Changing a nanobody against Protein yippee-like

The target is Protein yippee-like, possibly a single domain of it: TPIIYLPRSHRTYSCVHCRAHLARHEELISKSFQGSHGRAYLFNSVVNVGCGPAEQRLLLTGLHSVADIFCQSCKTTLGWKYEQAFESSQKYKEGKFIIEMSHMVKENGWD

The starting nanobody, numbered sequentially like the target, is: EVQLVESGGGLVQAGGSLRLSCVASGILSPDGLFAWYRQPPGNERDWVATIIDGGTDYADSVKGRFTVSRDNAKNTLYLQMNSLEPEDTATYYCWDGLRNIWGQGTLVTVSS

All structures and binding outcomes here are computed estimates, and none has been tested by experiment.

What does I52L+D57Y do in the binder's CDR2 loop?

Result: Predicted binding is far weaker, and the start remains the incumbent, or best design so far. Binder Ile52 rests against target Tyr92, while binder Asp57 hydrogen-bonds to target Ser30, Ser32 and the backbone of Lys31 and Ser32. Tyrosine probably cannot reproduce that network, but the candidate cannot be placed reliably and neither change is isolated.

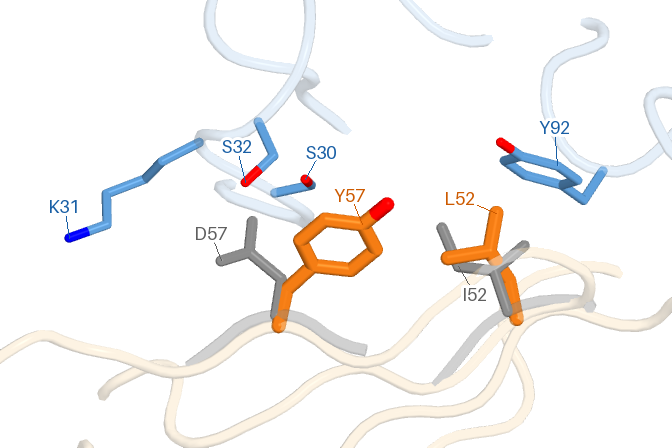
I52L+D57Y overlaid on the earlier pose, with old side chains gray, new ones orange, and target Ser30, Lys31, Ser32 and Tyr92 blue. Each close-up shows one of several predicted models, with close polar atoms joined by dashes; some don't hold up in repeat predictions, and the text doesn't count them.

How does T50K, also in CDR2, fare?

Result: It ranks far lower. Binder Thr50 hydrogen-bonds to the backbone of target Ile29, and with lysine no dependable binding mode emerges. A long, charged side chain may not fit so close to the target's main chain.

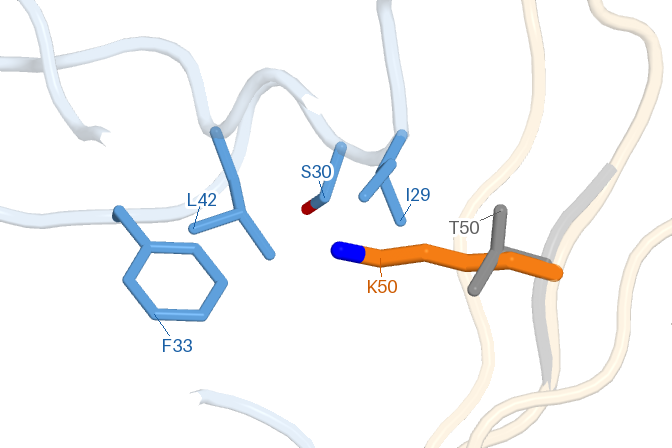
T50K overlaid on the earlier pose near target Ile29, Ser30, Phe33 and Leu42.

What follows from D53S+D57E?

Result: The modelled interface deteriorates sharply. Binder Asp53 only grazes target Ser89, whereas binder Asp57 holds target Ser30 through Ser32. Glutamate keeps the charge but may overshoot those partners, although the candidate's placement is uncertain and either change could be responsible.

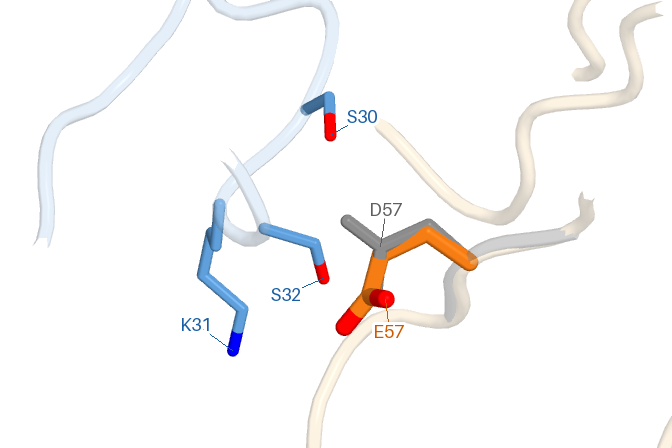
D57E overlaid on the earlier pose beside target Ser30, Lys31 and Ser32.

What about D31Q+T56P?

Result: Predicted binding is stronger, making this the incumbent. In binder CDR1, Asp31 lies against target Ser88 and Ser89, and Gln31 keeps only the Ser89 contact. Binder position 56 has no lasting contact before or after. Removing a charge or stiffening CDR2 might help, but the contacts do not explain the gain.

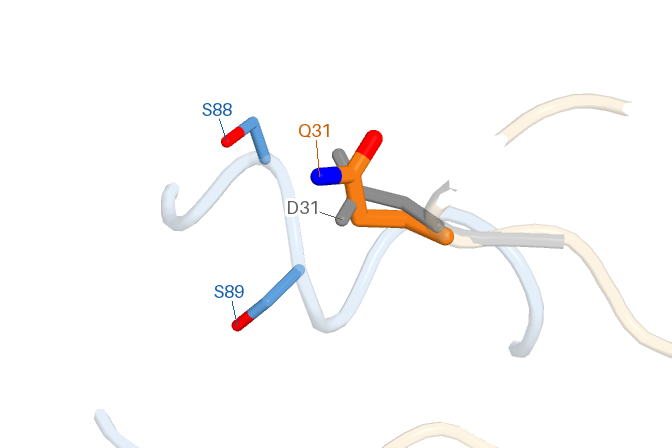
D31Q beside target Ser88 and Ser89.

How does T50E compare with the incumbent?

Result: It ranks far lower. The binder loses the threonine that bonds to the target's Ile29 backbone, and its placement becomes unreliable. Since both charges fare badly here, length or the cost of burying a charge seems more important than its sign.

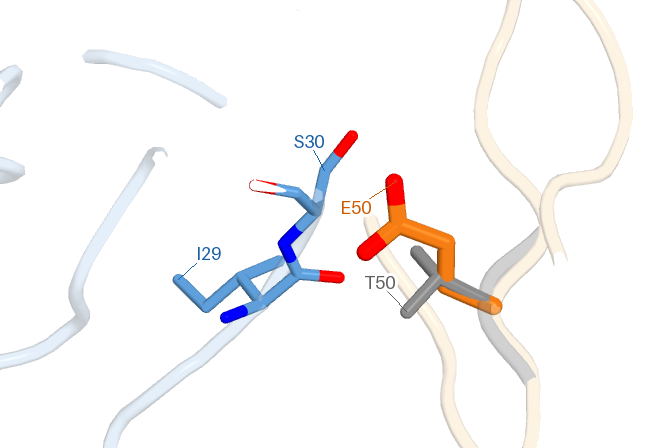
T50E overlaid on the earlier pose near target Ile29 and Ser30.

What happens with Q31P+A59G?

Result: The modelled interface improves, and both changes carry forward. Binder Pro31 meets target Ser89 as glutamine does, and CDR2 position 59 makes no persistent contact either way. Proline restricts a backbone and glycine frees it, so loop shape is a possible cause, though the contacts reveal none.

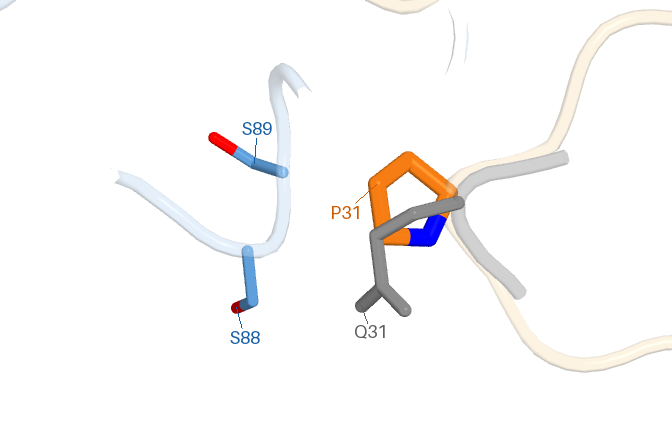
Q31P beside target Ser88 and Ser89.

What does L33M do in CDR1?

Result: Predicted binding is weaker. Binder Leu33 nestles against target Ile29 and Tyr92, and methionine keeps both while also reaching target Leu42. Branched leucine may suit this hydrophobic patch better than a more flexible chain, despite the added contact.

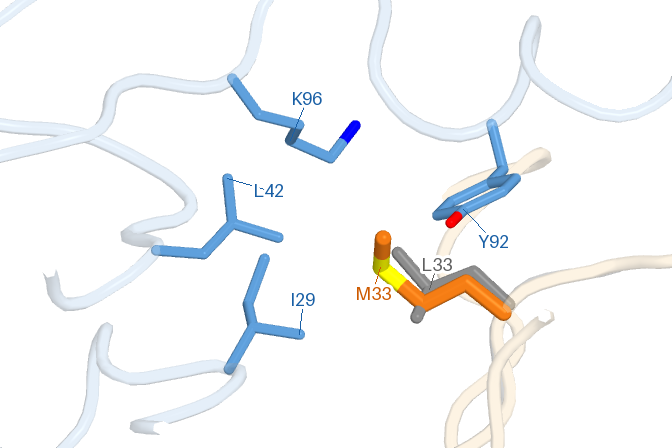
L33M among target Ile29, Leu42, Tyr92 and Lys96.

Where does T50H+I52V rank?

Result: Far lower. In the incumbent, binder Thr50 both bonds to and leans on target Ile29, and binder Ile52 contacts target Phe33 and Tyr92. Histidine may crowd the first site and valine underfill the second, but the candidate has no trustworthy pose to show this.

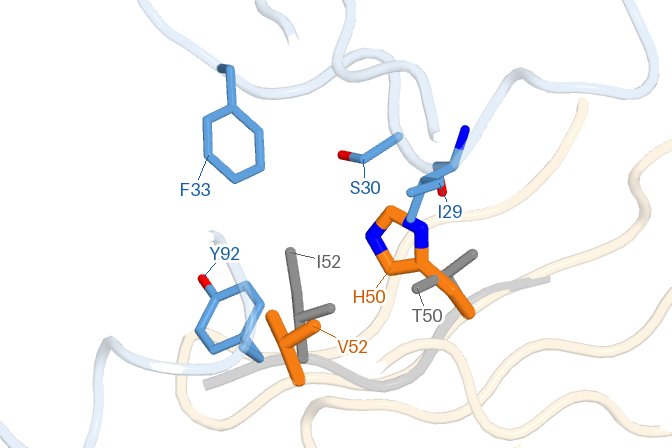
T50H+I52V overlaid on the earlier pose near target Ile29, Ser30, Phe33 and Tyr92.

What is the effect of P31L+L98I?

Result: Predicted binding is about unchanged, so the incumbent stays. Binder Leu31 touches target Ser88 as well as Ser89, and in CDR3, Ile98 retains leucine's contact with target Tyr92. Both changes may be tolerated, or their effects may cancel.

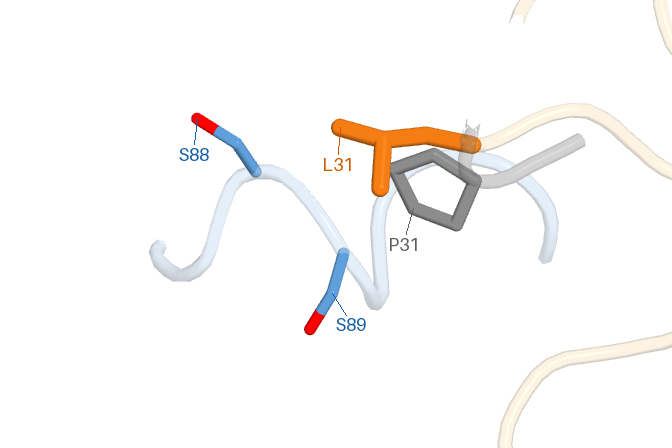
P31L beside target Ser88 and Ser89.

How does the binder respond to T50I+D53E?

Result: The modelled interface deteriorates greatly, leaving the pose in doubt. Isoleucine is branched like threonine but lacks the hydroxyl for bonding to target Ile29. Binder Asp53, which brushes target Ser89, Gln90 and Tyr92, lengthens at the same time, so the causes cannot be separated.

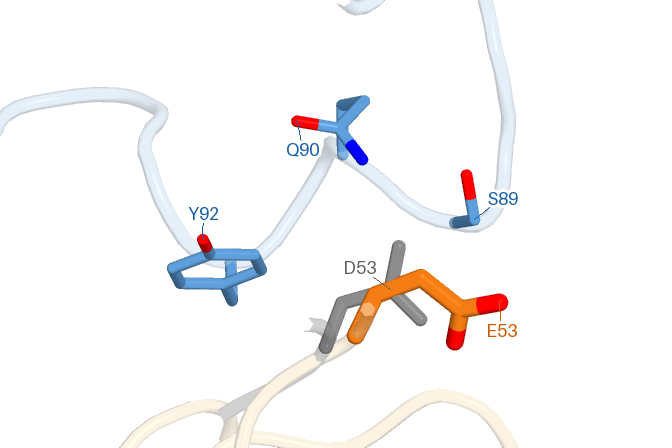
D53E near target Ser89, Gln90 and Tyr92.

And T50N+D53N?

Result: This candidate ranks far lower and finds no settled position. Asparagine can form hydrogen bonds, but perhaps not with the geometry that binder Thr50 offers target Ile29. Losing the charge at binder position 53 may also matter.

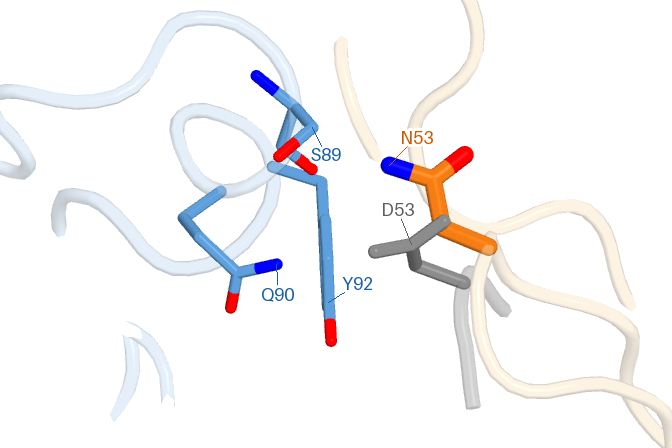
D53N overlaid on the earlier pose near target Ser89, Gln90 and Tyr92.

What comes of D53G+L98F?

Result: Much weaker binding is predicted, with no reliable arrangement of the complex. Both original binder residues lie by target Tyr92. Glycine may loosen CDR2, and phenylalanine may be too bulky for the space Leu98 fills.

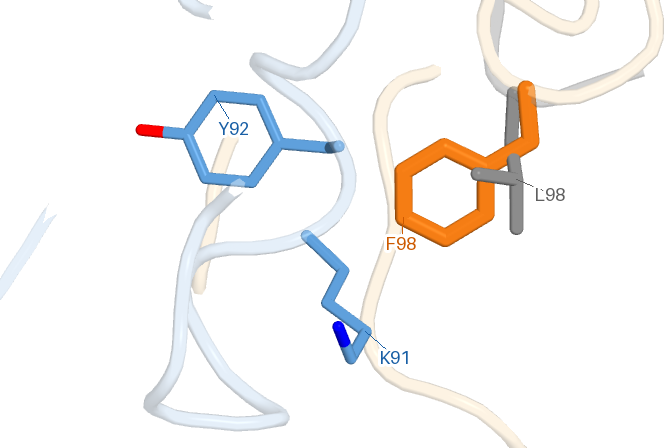
L98F overlaid on the earlier pose beside target Lys91 and Tyr92.

How does Y58N+L98A turn out?

Result: It ranks lower. Binder position 58 loses its faint contact with target Lys31, and position 98 no longer holds target Tyr92. Alanine is plausibly too short, though either loss could contribute.

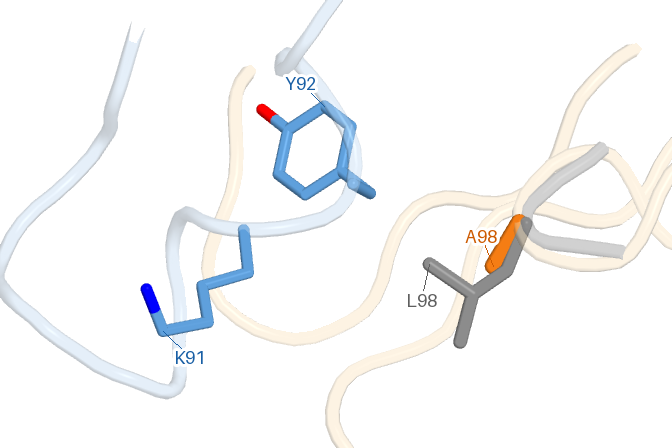
L98A beside target Lys91 and Tyr92.

What does W95Y+N100Y do in CDR3?

Result: The modelled interface deteriorates severely. Binder Trp95 covers target Ile29 and Asn44, whereas Tyr95 only hydrogen-bonds to Asn44. Binder Asn100 skims Asn44, while Tyr100 bonds to the target's Glu94 backbone and both bonds to and lies along target Lys96. Elsewhere, binder Ile52 loses target Phe33 and Tyr92. The new polar contacts apparently cannot repay the lost hydrophobic packing.

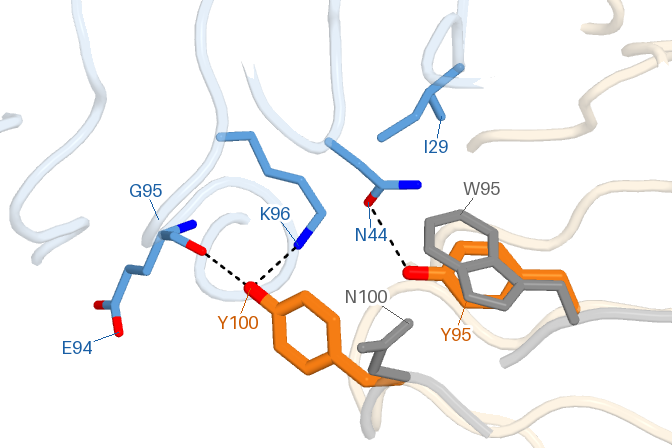
W95Y+N100Y among target Ile29, Asn44, Glu94 and Lys96.

What about L33Y+D53Y?

Result: Predicted binding is far weaker. Tyrosine may overfill the space that binder Leu33 occupies against target Ile29 and Tyr92, and the second ring adds bulk nearby. With the pose uncertain, neither can be singled out.

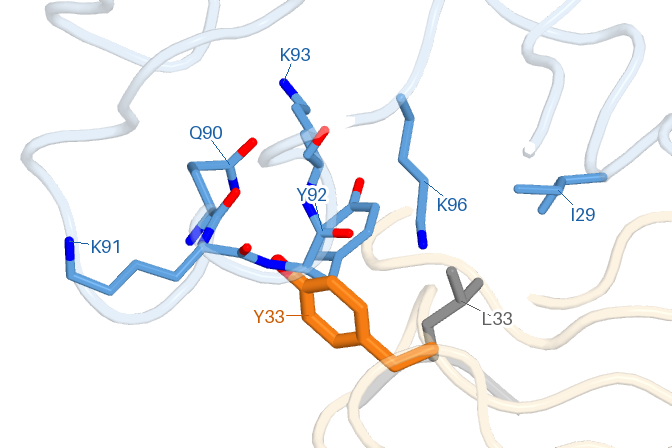
L33Y overlaid on the earlier pose near target Ile29, Tyr92 and Lys96.

How does T50A+Y58R fare?

Result: It ranks far lower, without a dependable pose. Alanine cannot make threonine's side-chain bond to target Ile29, and arginine may bring a positive charge near target Lys31. Either could hurt.

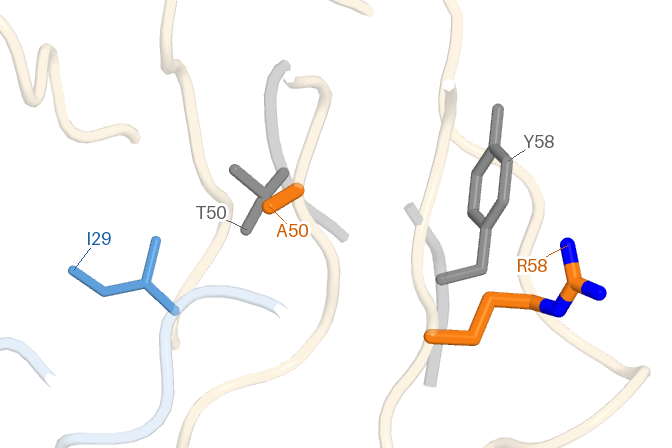
T50A+Y58R with target Ile29.

What does D53Q do alone?

Result: Predicted binding is far weaker, and the binder's placement becomes unclear. The light contacts of binder Asp53 with target Ser89, Gln90 and Tyr92 do not explain so large a loss. Aspartate may support the shape of CDR2 or supply a useful charge, which would fit every replacement tried here.

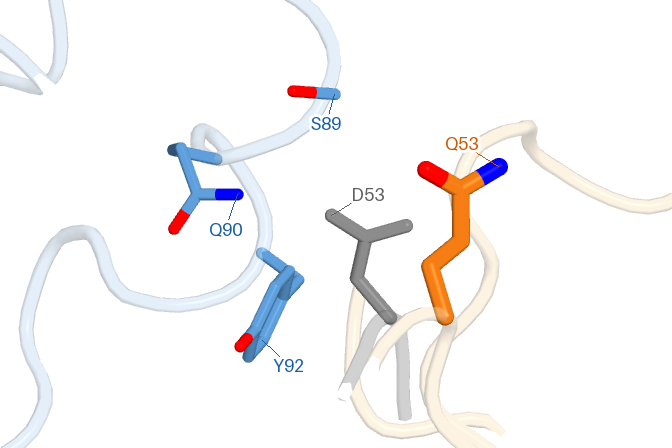
D53Q overlaid on the earlier pose near target Ser89, Gln90 and Tyr92.

What does L98V do alone?

Result: The modelled interface improves, and this candidate becomes the incumbent. Binder Val98 keeps leucine's contact with target Tyr92. A compact, branched side chain may sit more neatly against the ring, which is compatible with the paired candidates carrying isoleucine, alanine and phenylalanine.

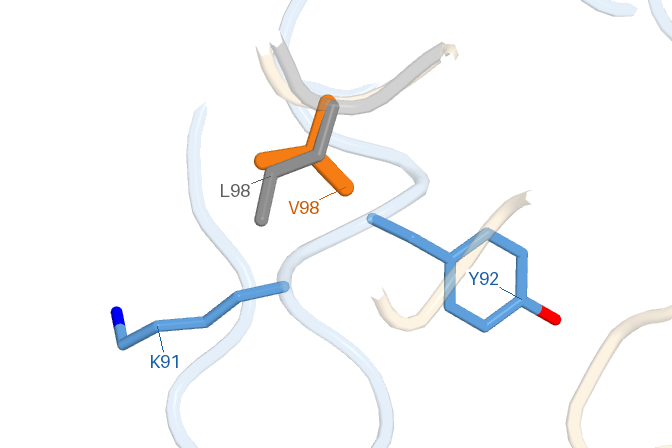
L98V beside target Lys91 and Tyr92.

The best design overall carries D31P+T56P+A59G+L98V and ranks far higher than the start, with moderate confidence in its predicted interface: EVQLVESGGGLVQAGGSLRLSCVASGILSPPGLFAWYRQPPGNERDWVATIIDGGPDYGDSVKGRFTVSRDNAKNTLYLQMNSLEPEDTATYYCWDGVRNIWGQGTLVTVSS

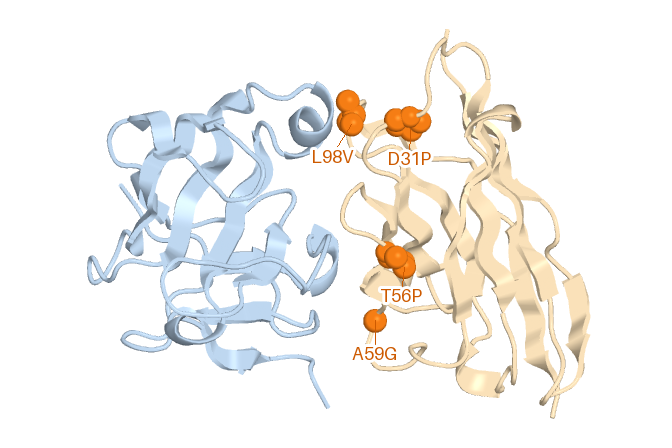
The final complex, with the target pale blue, the binder pale orange and side chains that differ from the start as orange spheres.

The predictions favor a binder that hydrogen-bonds along target Leu28 to Ser32, largely to its backbone, through Tyr37, Trp47, Thr50 and Asp57. Position 50 appears to need threonine's small size and hydroxyl, and position 57 probably a short carboxylate. They also favor hydrophobic cover of target Ile29, Phe33 and Tyr92, shared among binder Leu33, Ile52, Trp95 and Val98. In the framework, binder Glu44 and Asp46 form salt bridges with target Arg11, and binder Asp60 with target Lys31, although no candidate tests them.

The models argue for keeping binder Asp53 despite its sparse contacts, and support Pro31, Pro56 and Gly59 only as parts of paired changes. They disfavor long, charged side chains at binder position 50, methionine at 33 and, less certainly, aromatic rings at 33 or 98 and trading hydrophobic packing for extra hydrogen bonds.